Engineer: Which surface of CutA, the divalent-cation tolerance protein, does this nanobody cover?

Target: MILVYSTFPNEEKALEIGRKLLEKRLIACFNAFEIRSGYWWKGEIVQDKEWAAIFKTTEEKEKELYEELRKLHPYETPAIFTLKVENVLTEYMNWLRESVL

Starting nanobody: QVQLAETGGGLVQPGGARTLSCAASESLFKIYGLGWYRQAPGKPRELVAEITPGGGTIYGDSLKGRFTISRDNAANTVNLQMNNLAPEDTALYYCNAGDTGPHYGKEYWGQGTQVTVSS

Structure prediction before any mutation:
């Protein structure tokens, strides 16, 4: 399985996009949470508040998930990256595969 | 199609104060960094202040301590409080919506509002 991570400007966008990806069977589930961010912006270090989501799916869904997430994402250059899961509980992996069929 | 509209410009005396307001469409307000640039005659446009949907702020170096940017989420407005104004603050002030941090995107500009500081 894989985790795909992205950040969003607010909770509404994180939840809206997560629901649309579920409806398309591109993900088995997602987790959304508030984050505190630090980054360079126009020569300054900014502290900010954003939302993040972890989208859980199979490796086979990765390409289509990236394409759809890029289309739905409110940012033009969003952070989107994959974390590969080394080990997972077998029963959870079976549920995850069934959820994206 | 009006996406950004500035108000609050005009004539002000040296040492005075003024608040500029930028009304934004809901989609711009919720997603983009909103803020202010200014351009004095014969000078390049310069950053005044910007604020993100999450409340992150930046200011132009020459403006520290005198100018404060804020959001009014109920009105979908971004406000610039300008204090202790001087003749060098005379400029056309533009509202801008643009990217924050690594999020490159389209830029939107208002028509501008004139602030003139003179006795």
């Amino acid at each position: 399985m894989i985790l795909v991570y992205s950040t969003f400007p607010n909770e509404e966008k994180a939840l809206e996009i997560g629901r649309k990806l579920l409806e398309k069977r591109l993900i088995a589930c997602f987790n959304a949470f508030e984050i505190r961010s630090g980054y360079w912006w126009k020569g300054e270090i900014v502290q900010d508040k954003e939302w993040a989501a972890i989208f859980k799916t199979t490796e086979e869904k990765e390409k289509e998930l990236y394409e759809e997430l890029r289309k739905l994402h409110p940012y033009e250059t969003p952070a989107i990256f994959t974390l590969k899961v080394e080990n997972v509980l077998t029963e959870y992996m079976n549920w995850l595969r069934e959820s994206v069929l | 199609q009006v996406q950004l509209a500035e108000t609050g410009g005009g004539l002000v005396q040296p040492g005075g104060a003024r608040t500029l307001s930028c009304a934004a469409s809901e989609s711009l307000f919720k997603i983009y960094g909103l803020g202010w640039y200014r351009q004095a005659p014969g000078k390049p446009r310069e950053l005044v202040a910007e604020i993100t949907p999450g409340g992150g702020t930046i200011y132009g170096d020459s403006l520290k301590g005198r100018f404060t940017i804020s959001r009014d989420n109920a009105a979908n407005t971004v406000n610039l409080q300008m204090n202790n104004l001087a003749p060098e603050d005379t400029a056309l002030y533009y509202c801008n919506a643009g990217d924050t941090g690594p999020h490159y995107g389209k830029e939107y500009w208002g028509q501008g509002t004139q602030v003139t500081v003179s006795s």

Analyst: It covers the strands and turn from target Y39 to E50, with neighboring patches around N10 and P74. All structures and outcomes here are computed, not measured. Numbering is sequential along each chain, with no antibody scheme.

Engineer: In binder CDR2, G54 grazes target D48 and K49, and G56's backbone hydrogen-bonds to D48. Is G54R+G56R a downgrade from the starting incumbent?

Analyst: Yes, a large predicted downgrade, with no reliable pose. Arginines may not fit where glycines let the loop approach so closely.

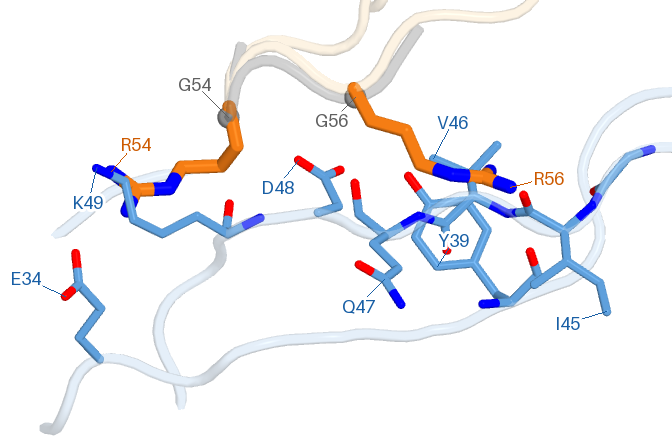
G54R+G56R overlaid on the earlier pose near target D48 and K49, with old side chains gray, new ones orange and target residues blue. Here and below, any dashes link polar atoms that lie close in one sampled model; the text goes by what most predictions agree on, which may be fewer bonds.

Engineer: Binder I58 in CDR2 rests against target W41, K42 and E44, while G101 in CDR3 brushes target Y39 through W41. What should I58A+G101L do?

Analyst: It is expected to diminish binding greatly, leaving placement uncertain. Alanine may surrender packing, or leucine may crowd the aromatic rings.

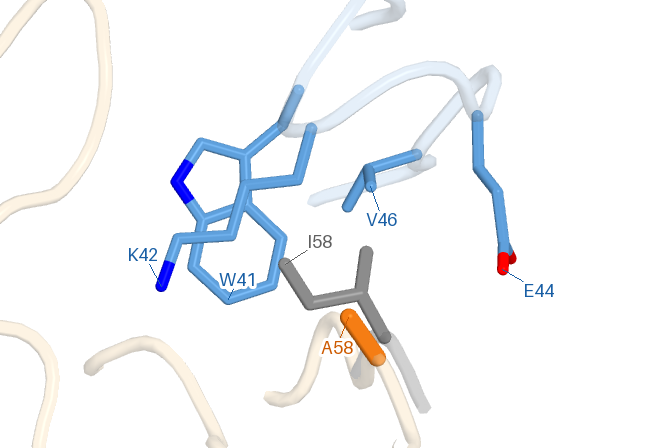
I58A beside target W41, K42, E44 and V46.

Engineer: Binder T57, next to I58, skims target V46. How does T57N+I58V affect the favorability of binding?

Analyst: It is predicted to rise, so this variant becomes the incumbent. V58 retains target W41 and E44, and N57 makes only light contact. Binder Y104 gains a backbone hydrogen bond with target E76, and binder D61 no longer sits near the like-charged target E44. Those shifts may outweigh binder T100 losing target W41.

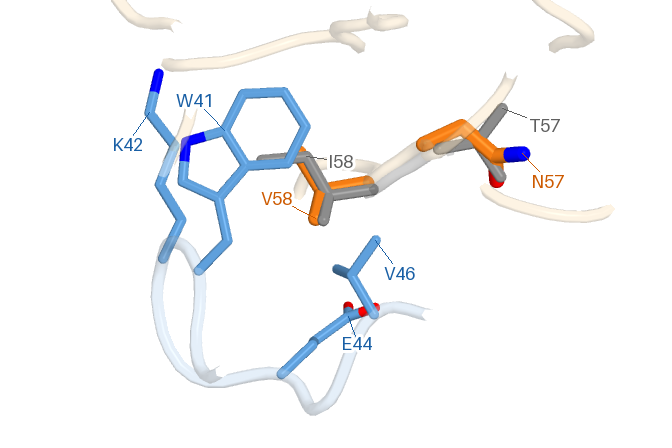
T57N+I58V beside target W41, K42, E44 and V46.

Engineer: Binder G56 bonds to target D48, and P102 in CDR3 lies against target Y39. Is G56S+P102R affinity-enhancing or affinity-reducing?

Analyst: It is expected to be strongly reducing, with no dependable pose. Even serine may disturb a glycine turn, though losing proline's rigidity could also matter.

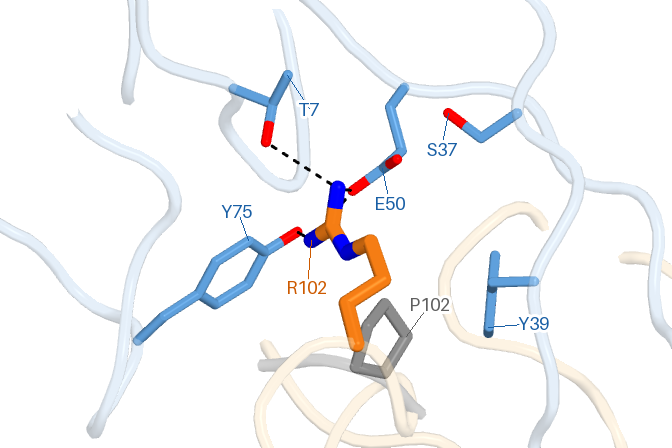
P102R near target Y39, E50 and Y75.

Engineer: Binder G54 grazes target D48 and K49. D99 in CDR3 contacts target W41 and K42, hydrogen-bonding to the first and salt-bridging the second. Would G54K+D99F be a step backward?

Analyst: Yes, predicted binding worsens sharply and no pose is convincing. Phenylalanine cannot make those polar side-chain bonds, and lysine may be repelled by target K49.

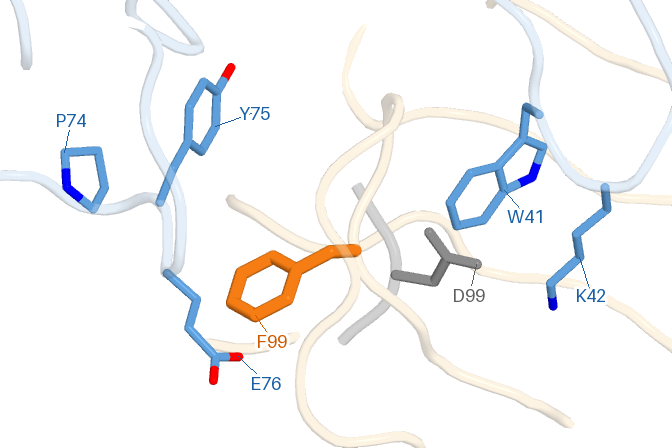
D99F near target W41, K42 and Y75.

Engineer: Neither binder I51 nor T100 now touches the target steadily. Is I51W+T100Q a downgrade?

Analyst: Yes, a severe predicted one, without a credible pose. Contacts don't explain it, though tryptophan might disrupt the nanobody's own packing.

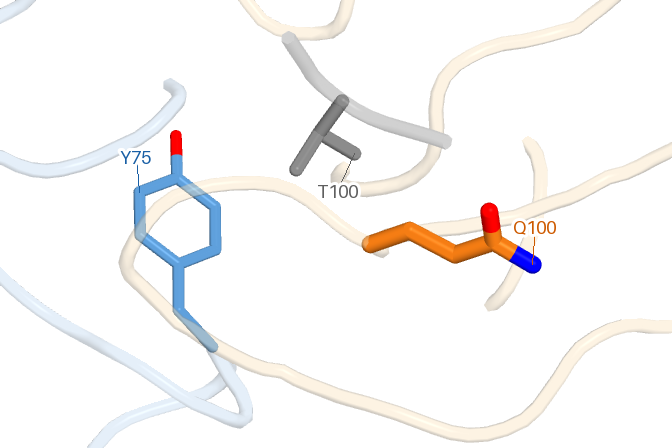
T100Q overlaid on the earlier pose, with target Y75.

Engineer: Binder G54 lies lightly against target D48 and K49, as G105 in CDR3 does against target E76. What is expected of G54R+G105D?

Analyst: Much weaker predicted binding, with no settled pose. Each new charge could face a like one, at target K49 and E76 respectively.

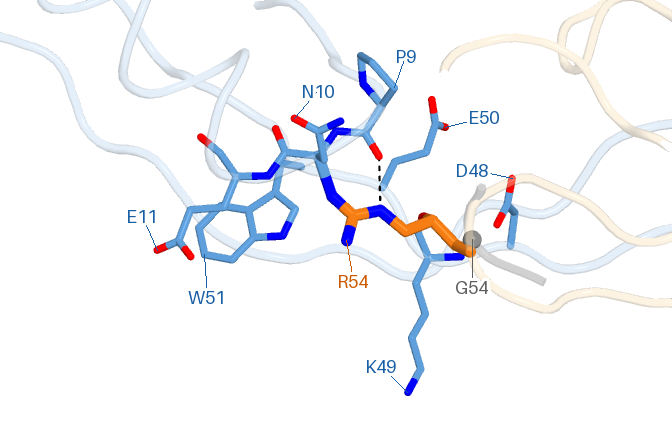
G54R near target D48, K49 and E50.

Engineer: Take binder G56, bonded to target D48, and P102, against target Y39. How does G56D+P102T affect favorability?

Analyst: It falls steeply in the prediction, and placement is unreliable. Positive, neutral and negative replacements at 56 all fare badly, suggesting a need for glycine, although each comes with another mutation.

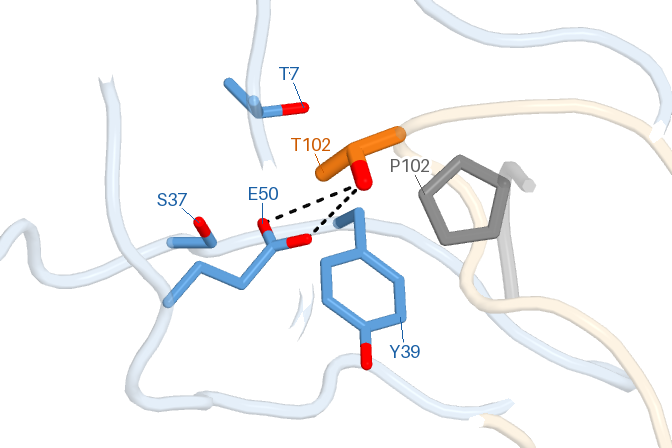
P102T near target S37, Y39 and E50.

Engineer: Binder E50 in CDR2 and D99 both lean on target W41 and salt-bridge target K42, with D99 also hydrogen-bonding to W41. Is E50L+D99P enhancing or reducing?

Analyst: It is expected to be enhancing, and becomes the incumbent. L50 nestles against W41 and K42, and P99 bonds to W41 through its backbone. Binder V58 and T100 regain K42 and W41 respectively, while binder Y104 trades its bond with target E76 for packing against T77. Covering tryptophan and lysine's hydrocarbon stem apparently outweighs the salt bridges, and proline may steady CDR3.

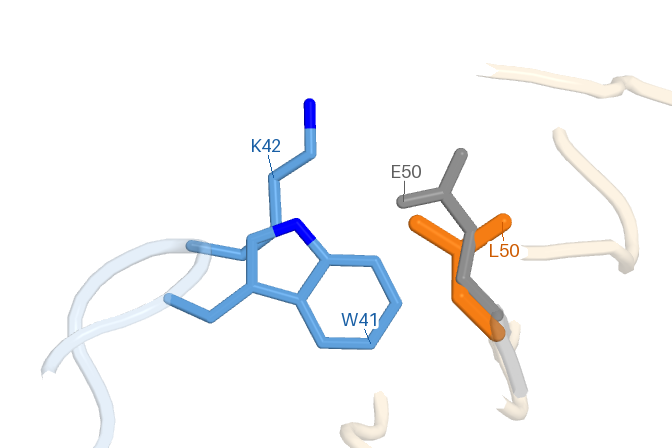
E50L beside target W41 and K42.

Engineer: Binder G55 just reaches target D48, to which G56 bonds. Would G55L+G56R be a step backward?

Analyst: Yes, predicted binding is far worse, with no trustworthy pose. This glycine-rich turn probably lacks room for bulky side chains.

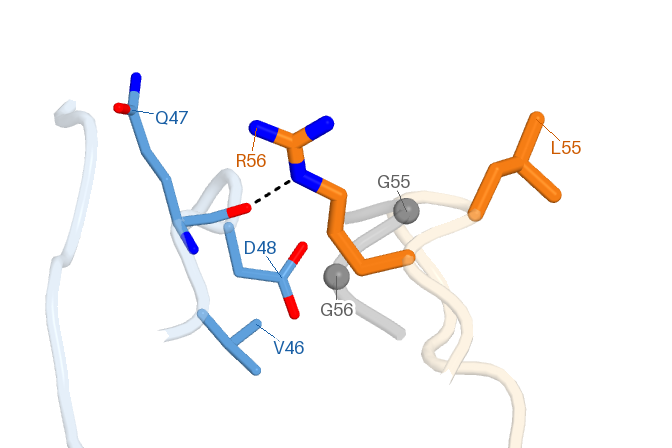
G55L+G56R near target V46, Q47 and D48.

Engineer: Binder P102 now only brushes target T77, and G105 skims target E76. Is P102T+G105S a downgrade?

Analyst: Yes, a predicted downgrade. T102 meets target Y39 and hydrogen-bonds to target E50, while S105 makes only glancing contact. Binder Y104 gains backbone bonds with target E76 and T77 but stops packing against T77. That loss, or altered loop shape, may cancel the gains.

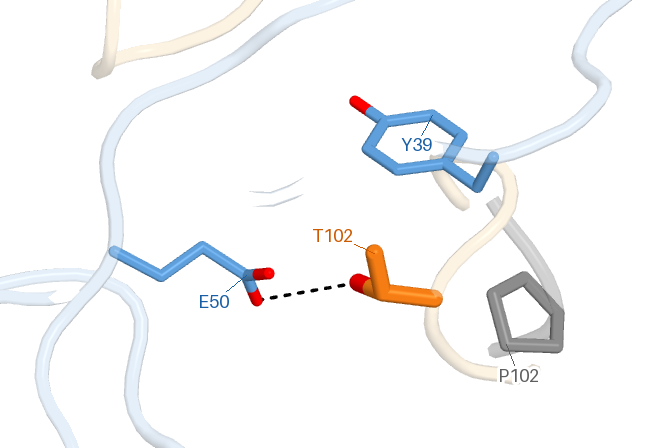
P102T beside target Y39 and E50.

Engineer: Binder T52 in CDR2 fits against target W41 and D48, hydrogen-bonding to D48. K106 in CDR3 grazes target E76. What should T52H+K106H do?

Analyst: It is expected to weaken binding greatly, leaving the pose unresolved. Histidine may be too large for the niche threonine's methyl and hydroxyl suit.

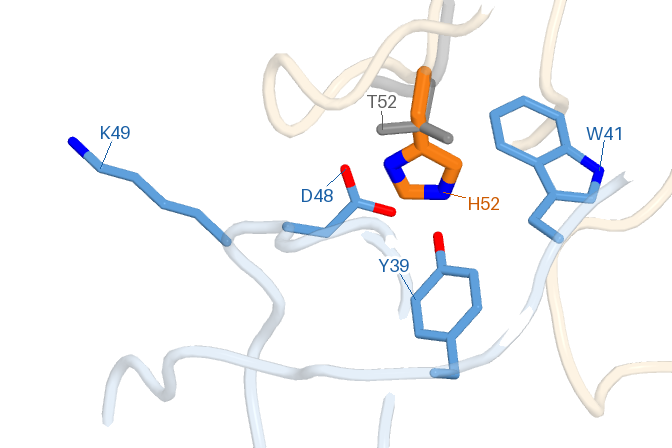
T52H near target Y39, W41, D48 and K49.

Engineer: Binder L50 covers target W41 and K42, and N57 brushes target V46. How does reverting them, L50E+N57T, affect favorability?

Analyst: It is predicted to drop. Binder E50 recovers the K42 salt bridge but no longer packs against that lysine, T57 stays peripheral, and binder I31 loses target Y75. This fits a preference for nonpolar cover at 50, without isolating it.

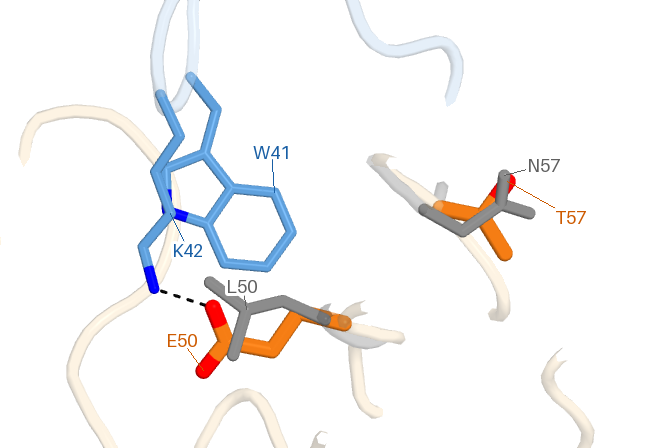
L50E+N57T, with target W41 and K42.

Engineer: Binder Y32 in CDR1 has no steady contact. Y104 rests on target T77 and bonds to it through the backbone. Is Y32N+Y104N enhancing or reducing?

Analyst: It is expected to be enhancing, giving a new incumbent. N32 still lacks steady contact, while N104 packs against and hydrogen-bonds to T77. Binder H103 gains backbone bonds with target E76 and T77. The smaller asparagine may let the backbones pair, though either mutation could contribute.

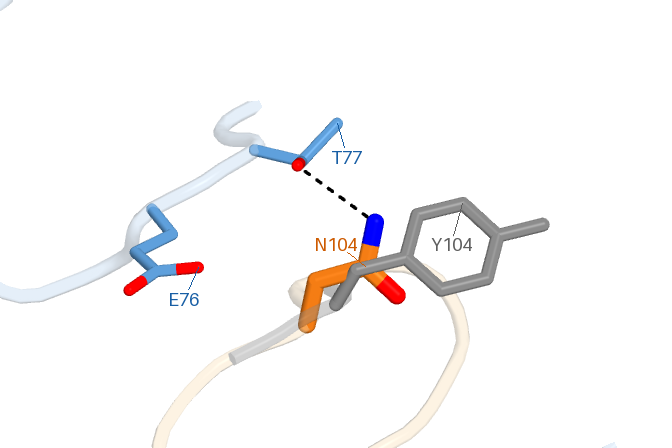
Y104N beside target E76 and T77.

Engineer: Binder L50 sits against target W41 and K42, and G101 skims target Y39 through W41. Would L50F+G101A be a step backward?

Analyst: Yes, predicted binding worsens. F50 keeps both partners, A101 hardly engages, and binder I31 gains target P9, but binder N104 loses its hold on target T77. Added bulk may displace CDR3.

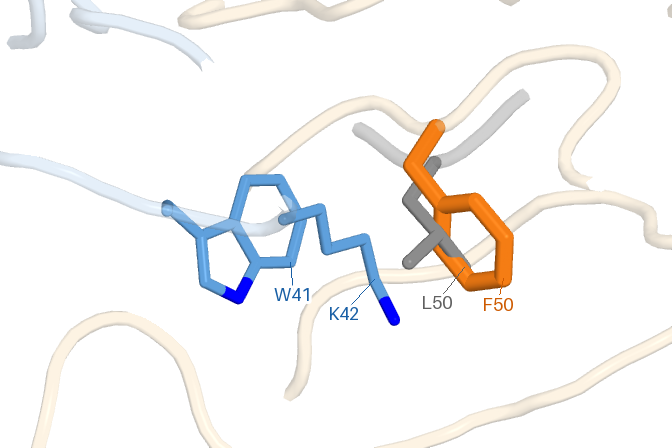
L50F beside target W41 and K42.

Engineer: Binder K30 in CDR1 salt-bridges target E12 and bonds through its backbone to target N10. Binder T100 lies against target W41. Is K30F+T100W a downgrade?

Analyst: Yes, it is predicted to be. F30 loses both bonds. W100 spreads over target Y39, W41 and E50, and binder P102 and H103 gain contacts nearby. However, H103 loses its backbone pairing and binder T52 stops packing against target D48, so the extra coverage probably fails to repay the lost anchors.

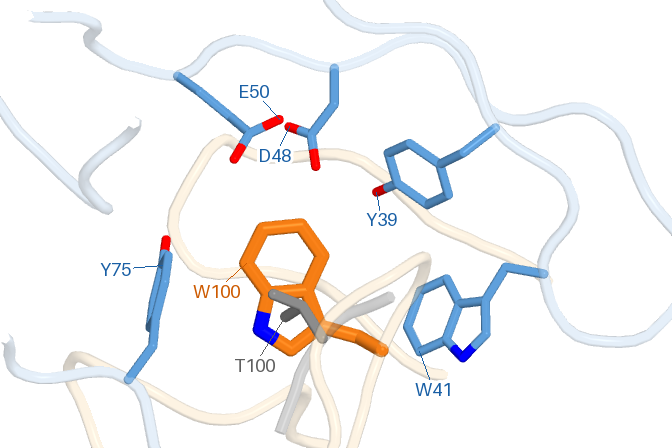
T100W near target Y39, W41, D48, E50 and Y75.

Engineer: Which design is best overall?

Analyst: The incumbent, carrying Y32N+E50L+T57N+I58V+D99P+Y104N. Its predicted binding is far better than the starting design's, with moderate confidence in the interface.

Final nanobody: QVQLAETGGGLVQPGGARTLSCAASESLFKINGLGWYRQAPGKPRELVALITPGGGNVYGDSLKGRFTISRDNAANTVNLQMNNLAPEDTALYYCNAGPTGPHNGKEYWGQGTQVTVSS

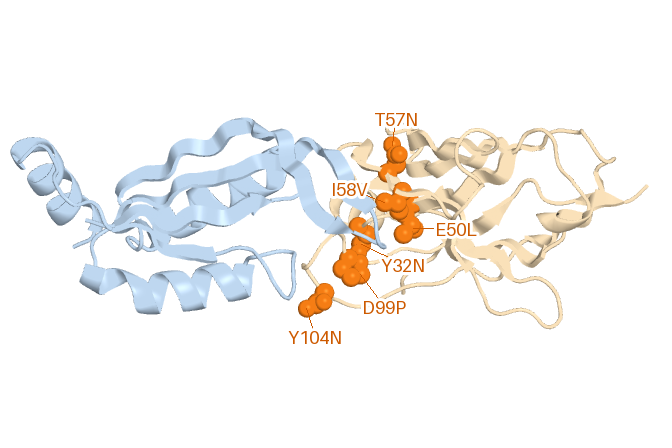
The final complex, with the target pale blue, the binder pale orange and side chains differing from the start as orange spheres.

Engineer: What does this target want from a binder?

Analyst: The predictions favor compact, largely nonpolar cover over target W41 and K42, from binder L50, V58 and T100, with framework Y37 hydrogen-bonding to K42. Target D48 suits a small hydroxyl at binder 52 and the backbone of binder G56. In CDR1, a positive side chain at 30 meets target E12, and hydrophobic I31 covers target P74 and Y75. In CDR3, proline is accommodated at 99, H103 pairs backbones with target E76 and T77, and small, polar N104 holds T77.

Since mutations come in pairs, individual preferences remain inferences. The predictions argue against replacing the binder's glycines at 54 through 56, 101 and 105, putting rings at 50, 52 or 100, or adding contacts at the expense of those around target T77.